Engineer: The target is single-stranded DNA-binding protein from Staphylococcus: MINKVIYSGRIATDLKLRKSKNDKSYVFFNIAVPRQFDNDRTDFINCVVWGKQAESLVNYQSKGNLIILEGSTETYKKDNINMSRCLVEKIIFLENKKDYVAEDDINDEFISADDLPF

The starting minibinder is: GLRVLVKFTNPRRLRLLSEEQKRAIRDNIREVQERLRGLEGEVRININIDSPNRQIFRLTYRSPDRSLEEAMAIDSIAKERRFFREAIEALLQ

Folding the sequences together gives this model.
């Protein structure tokens, strides 16, 4: 049986990384996909991505970035309403999000909130 | 009580932030300290500065009976405040 979707579009929501109870990272987001023959209409597809791809998405992409993704449609019920979302399996980043490059040492130490340098 | 700790992953990049951005960070962290003072456990806040217009905030809370971990790329003071407000509200419920 086949359950496959491919979308190209722009990230339409802020990217918030969360952790599940099983310590797996995930991001829910929307992709905005313009309709081919109706420039005034855009479909907003609910997506979820897990694991390292979710972390990469937050690290390297932001709302407005152009991506291509492929995945499968998942359905579920919420309050007896049938819902659907795209379970993302592969993402291709089409835009680089590098505004500024500064090379510094990496710090791994926490300080007390009372000791901020500013 | 609650311990609140902060890390800047790339601290030399603090020079990229405006004074307004620094004040917003201090104010949000103070809000965490004040509104969550009745909780037990630890809050860790990691701030990774990519550029003046993009930082990644990660907030982790741990206590003996629950935890929370969230992160978000932030490109405005309003979005930063919303990130902290939502985390605080989640922990107070």
């Amino acid at each position: 049986m086949i359950n496959k979707v491919i979308y190209s579009g722009r990230i339409a929501t802020d990217l918030k990384l969360r952790k599940s109870k099983n310590d797996k990272s995930y991001v829910f987001f929307n992709i905005a996909v313009p309709r081919q023959f109706d420039n005034d209409r855009t479909d907003f597809i609910n997506c979820v991505v897990w694991g390292k791809q979710a972390e990469s998405l937050v690290n390297y992409q932001s709302k407005g970035n152009l991506i291509i993704l492929e995945g499968s449609t998942e359905t579920y019920k919420k309050d007896n309403i049938n819902m659907s979302r795209c379970l993302v399996e592969k993402i291709i980043f089409l835009e680089n999000k590098k505004d500024y490059v500064a090379e510094d040492d990496i710090n791994d130490e926490f300080i007390s909130a009372d000791d901020l340098p500013f | 009580g609650l311990r609140v700790l902060v890390k800047f992953t790339n601290p030399r990049r603090l020079r990229l932030l405006s004074e307004e951005q620094k004040r917003a960070i201090r104010d949000n962290i103070r809000e965490v300290q004040e509104r969550l003072r009745g909780l037990e456990g630890e809050v860790r806040i990691n701030i990774n500065i990519d550029s003046p217009n993009r930082q990644i905030f990660r907030l982790t809370y741990r206590s003996p009976d629950r935890s929370l971990e969230e992160a978000m790329a932030i490109d405005s003071i309003a979005k930063e405040r919303r990130f902290f407000r939502e985390a605080i509200e989640a922990l107070l419920q």

Analyst: All the structures are computed rather than measured, as is every verdict on whether a change helps binding.

Engineer: Is the binder's E40G mutant stronger than the starting design, or weaker?

Analyst: Stronger, by prediction, so it becomes the incumbent. This loop position has no steady target contact with either residue. Elsewhere, binder R13 gains a hydrogen bond to target Y100's backbone, and binder E69 loses its salt bridge to target K19. Glycine may let the loop relax, but the contacts don't explain the gain.

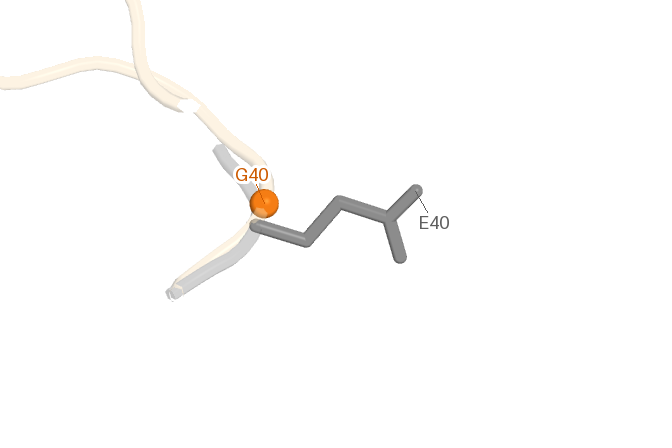
E40G, with no target residue near enough to draw; close-ups show old side chains gray, new ones orange and target residues blue. These views use one predicted model apiece and draw its polar contacts as dashes; only those that persist from model to model count as bonds in the text.

Engineer: What is the impact of L5Y with R26F?

Analyst: Predicted binding decreases. On strand 1, tyrosine extends leucine's packing on target F110 to I111 and S112. On helix 2, phenylalanine still touches target F118 but cannot make arginine's hydrogen bond to its backbone, and binder K22 and I25 lose F118 too. A looser hold on the target's tail may be the cost, though neither change is isolated.

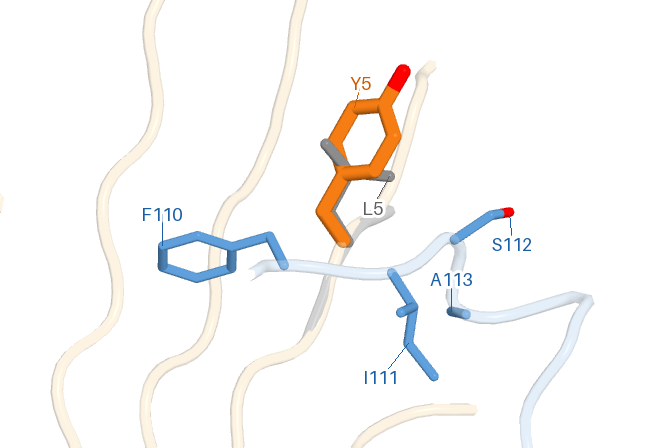
L5Y beside target F110, I111, S112 and A113.

Engineer: Does P52D with I56A give the target a stronger partner?

Analyst: No, a far weaker one is predicted, with no reliable binding arrangement. Binder P52, in a loop, only grazed target Y100, while I56 on strand 3 rested against target N59. Losing either proline's rigidity or isoleucine's bulk could be responsible.

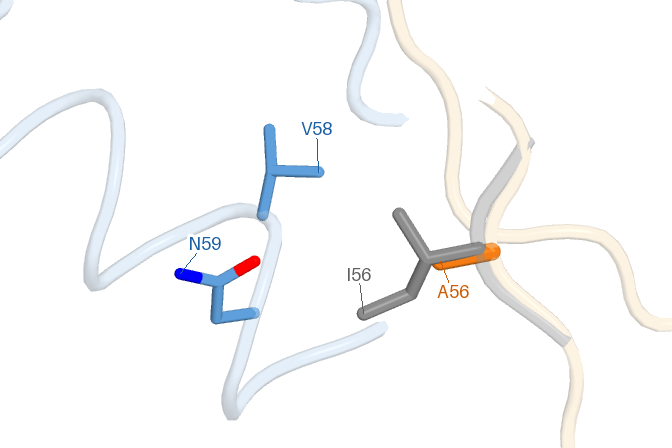
I56A overlaid on the incumbent's pose, near target V58 and N59.

Engineer: I only have budget for improvements. Does P11N qualify?

Analyst: It doesn't; predicted binding drops sharply. Proline in helix 1 lay against target N107, which asparagine hardly reaches. Binder K7 also loses its salt bridge to target D108, T9 its packing on target I106, and R13 its hydrogen bond to target Y100. The change seems to unsettle its neighbors.

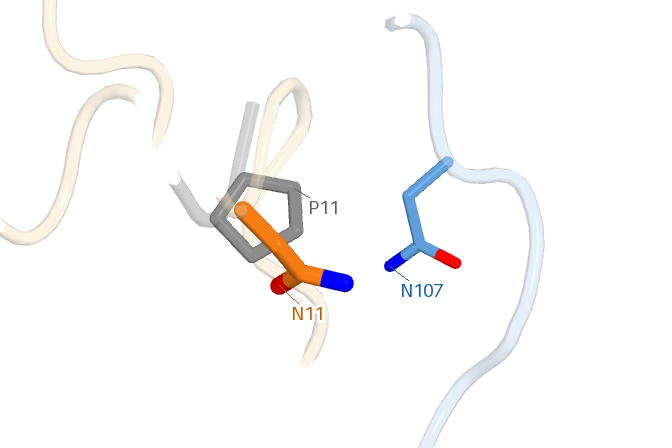
P11N beside target N107.

Engineer: How does P11R stack up against the incumbent?

Analyst: Roughly level in the predictions, so it isn't adopted. Arginine leaves target N107 and just brushes P117, while binder L5 picks up target I111. The same K7 and T9 contacts vanish, so those losses alone cannot explain asparagine's result, and proline is evidently replaceable.

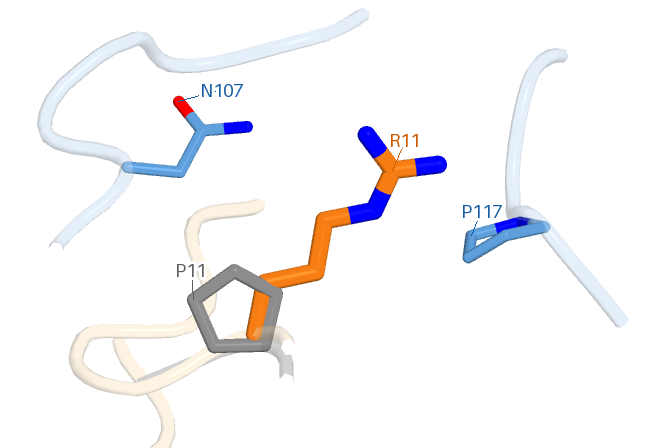
P11R with target N107 and P117.

Engineer: What do R13W and K79H together do to affinity?

Analyst: They lower predicted affinity greatly, leaving no dependable complex. R13 on helix 1 hydrogen-bonded to target Y100 and formed a salt bridge with D104; K79 on helix 3 formed one with target D14. Tryptophan is neutral and histidine mostly so, which probably leaves both acids without these partners.

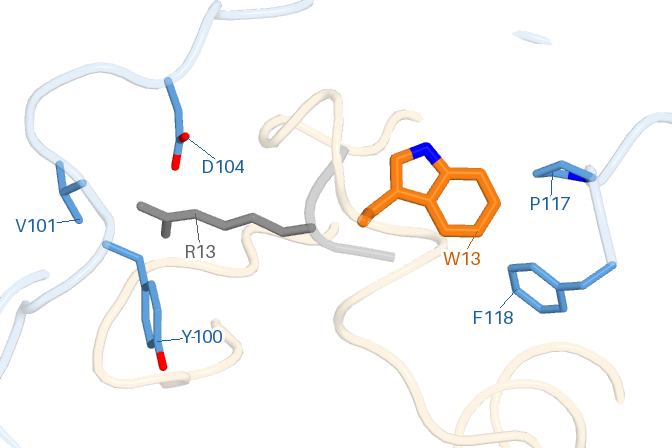
R13W overlaid on the incumbent's pose, near target Y100, D104 and F118.

Engineer: Is the mutant with F8N and R44K a stronger binder or a weaker one?

Analyst: A stronger one, as modelled, and both changes carry forward. On strand 1, asparagine keeps the backbone hydrogen bond to target N107 but gives up phenylalanine's packing on L116 and F118. On strand 2, lysine lies against target F110 as arginine did. Binder L5 gains target I111 and E70 gains target K16, but other packing is lost, so the contacts offer no clear reason.

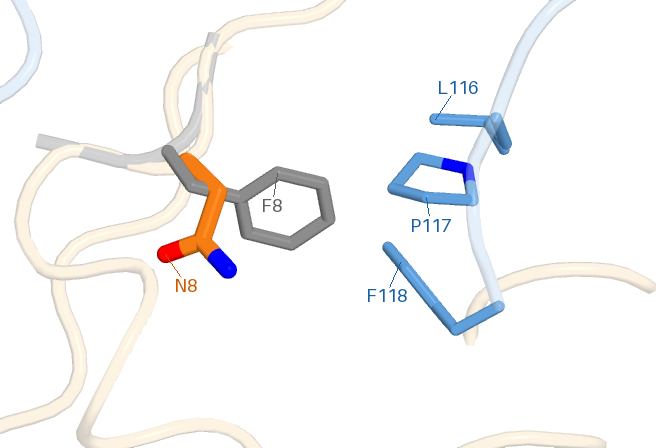
F8N near target L116, P117 and F118.

Engineer: What effect does R26F with R54I have?

Analyst: Computed binding falls steeply, and the binder finds no convincing placement. R54 on strand 3 hydrogen-bonded to target S62 and the backbones of V58, N59 and Q61, apparently capping the end of a helix. Isoleucine's side chain cannot do that. Binder R26's bond to target F118 is also at stake, but the earlier R26F mutant still docked, which casts suspicion on R54I.

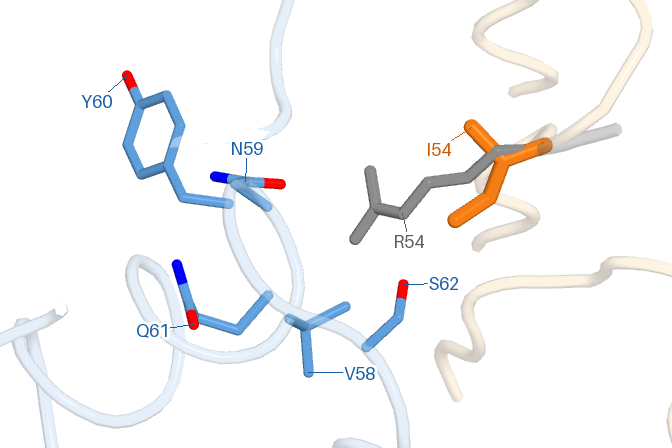
R54I overlaid on the incumbent's pose, near target V58, N59, Q61 and S62.

Engineer: Would D50T with E69K make a stronger partner?

Analyst: No, a much weaker one by prediction, with its placement uncertain. D50 on strand 2 barely met target N59 and Y100. E69 on strand 4 paired backbones with target K19 and packed against it. Lysine there might repel K19, though the two changes can't be separated.

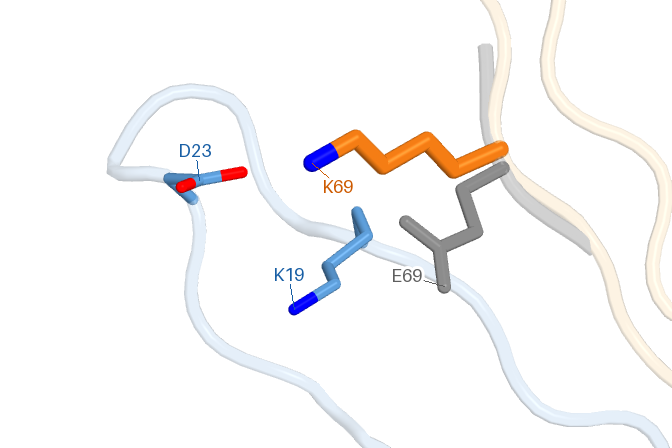
E69K with target K19 and D23.

Engineer: Does Q33K with R54H earn a place in the budget?

Analyst: It doesn't; expected binding goes far down, and no trustworthy complex emerges. Q33 on helix 2 touched target A113 and hydrogen-bonded to D114. Lysine could in principle suit that acid, whereas histidine is probably too short to reproduce binder R54's fan of hydrogen bonds.

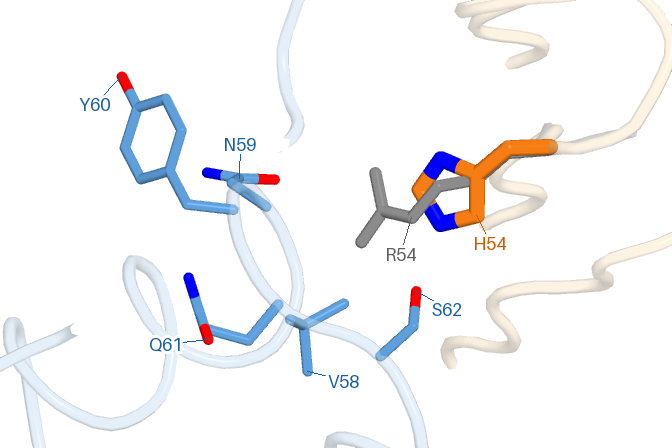
R54H overlaid on the incumbent's pose, near target V58, N59, Q61 and S62.

Engineer: Where does E69Q with F83M stand against the incumbent?

Analyst: Far behind in the predictions, without a settled binding mode. Glutamine keeps glutamate's shape but removes the negative charge beside target K19. Methionine replaces a helix 3 ring that rested on target K16. Either could weaken the hold on this basic strand.

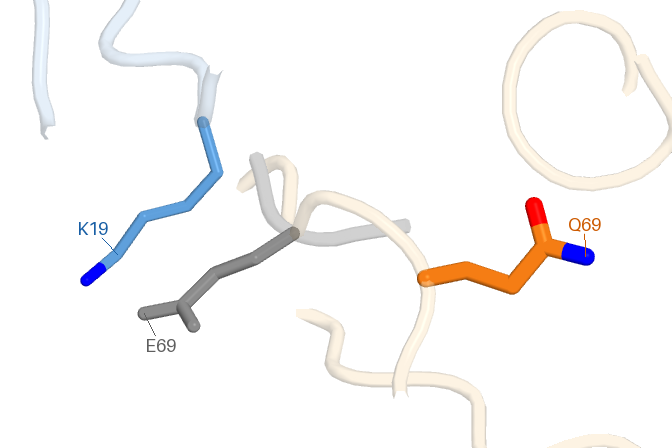
E69Q overlaid on the incumbent's pose, beside target K19.

Engineer: How does affinity respond to R13K with E70D?

Analyst: It is predicted to plunge, and the docking becomes unreliable. Both changes preserve charge, so geometry probably matters. E70 on strand 4 bridged target K16 and R18, which the shorter aspartate may not reach. Lysine lacks the broad guanidinium group binder R13 offered target Y100 and D104.

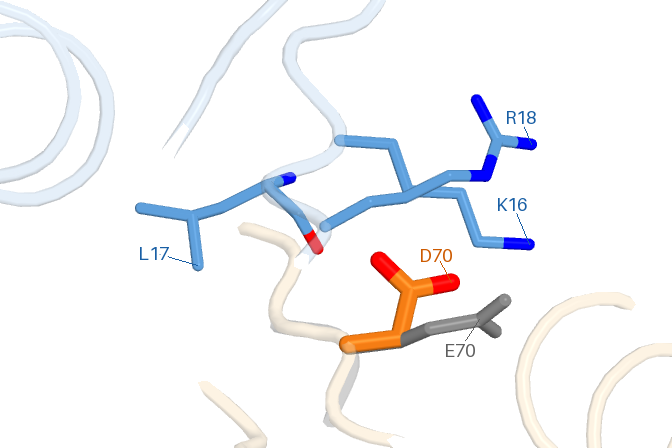
E70D overlaid on the incumbent's pose, near target K16, L17 and R18.

Engineer: Which describes A73L with E86K, stronger or weaker?

Analyst: Much weaker, as computed, with no credible pose. A73 on strand 4 lightly touched target L15, V58 and S62, where leucine may not fit. On helix 3, E86K turns a salt bridge with target K16 into a likely repulsion.

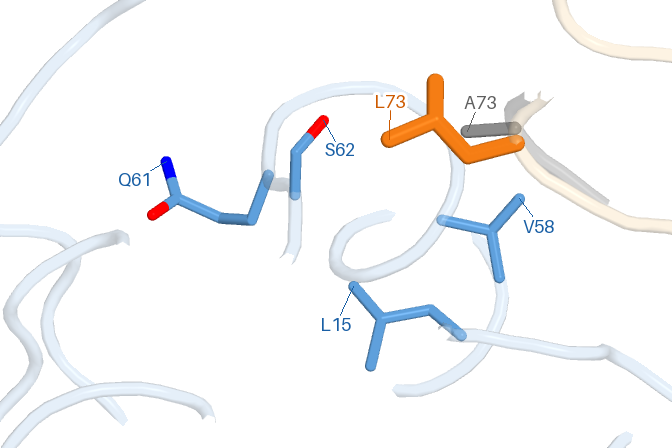
A73L overlaid on the incumbent's pose, near target L15, V58, Q61 and S62.

Engineer: What is the impact of E69Y alone?

Analyst: Predicted binding decreases sharply, again with no reliable complex, and here one change is responsible. Tyrosine could in principle keep the backbone pairing with target K19, so the side chain seems to matter. A need for negative charge fits all three replacements tried, although E69's salt bridge is not always present.

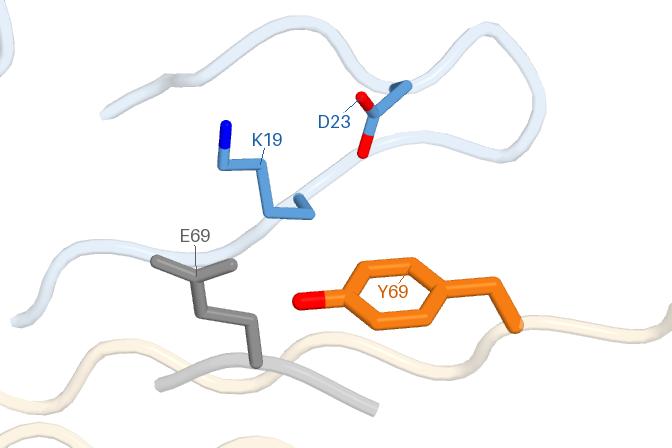
E69Y overlaid on the incumbent's pose, near target K19 and D23.

Engineer: Does P11R with D50V offer the target a stronger partner?

Analyst: Yes, the prediction is stronger, and both changes are kept. Valine on strand 2 packs against target D99 and Y100, where aspartate made only glancing contact. Binder R11 only skims target D108, and strand 1 loses its hydrogen bonds to target N107 and salt bridge to D108. Removing an acid near D99 while adding nonpolar contact plausibly helps. P11R alone was neutral, but on an earlier design, so valine's credit remains an inference.

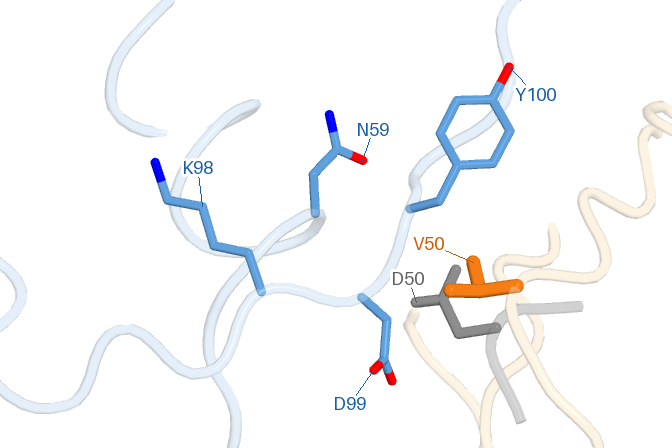
D50V with target N59, K98, D99 and Y100.

Engineer: Is V4Q with R54T an improvement worth budgeting for?

Analyst: No; modelled binding drops a long way, and the placement is doubtful. V4 on strand 1 paired backbones with target A113 and packed on it, a role less suited to polar glutamine. Threonine is too short to span binder R54's partners. Every R54 replacement fares badly, though always alongside another change.

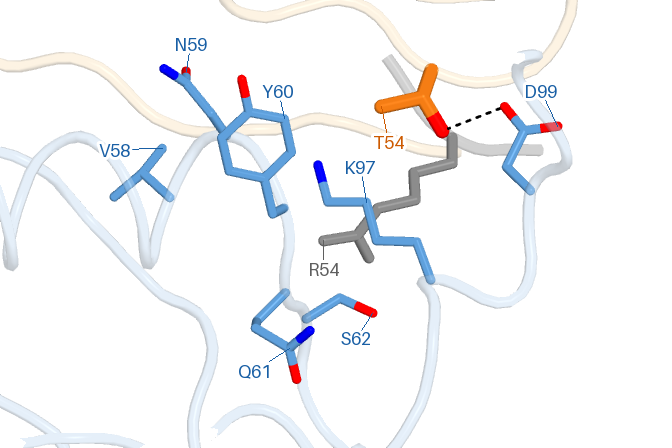
R54T overlaid on the incumbent's pose, near target V58, N59, Q61 and S62.

Engineer: Which design comes out best?

Analyst: The one carrying F8N, P11R, E40G, R44K and D50V, predicted to bind far better than the start: GLRVLVKNTNRRRLRLLSEEQKRAIRDNIREVQERLRGLGGEVKININIVSPNRQIFRLTYRSPDRSLEEAMAIDSIAKERRFFREAIEALLQ

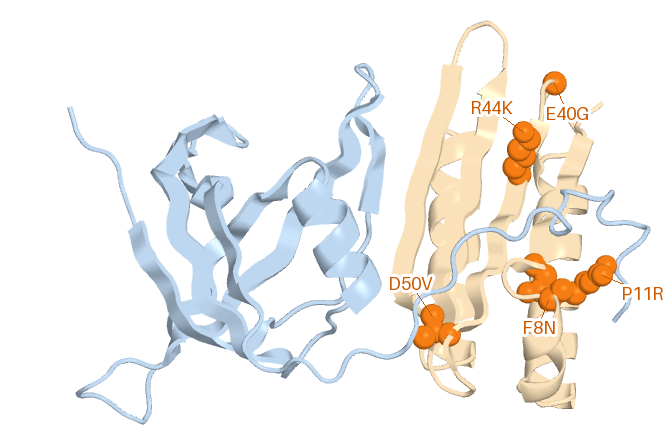
The final complex, with the target pale blue, the binder pale orange and side chains differing from the start as orange spheres.

Engineer: What does this target want from a binder?

Analyst: The predictions favor backbone pairing on two fronts: binder V4 and V6 with target A113 and I111, and binder E69 and A71 with target K19 and L17. Around the second, they favor matching charges: glutamates at binder 69, 70 and 86 for target K16, R18 and K19, and K79 and R82 for target D14.

Between those fronts, they favor arginine at binder 54 for the target's helix end, isoleucine at 56 against target N59, and valine at 50 against target D99 and Y100. The target's F118 is held by binder L14, K22, I25 and R26, with no ring needed at binder 8. Glycine is preferred to glutamate at 40.

They argue against asparagine at 11 and tyrosine at 69. Less certainly, since the changes came in pairs, they discourage replacing R13, R26 or R54, enlarging A73, or shortening, neutralizing or reversing the acids that face the target's basic strand.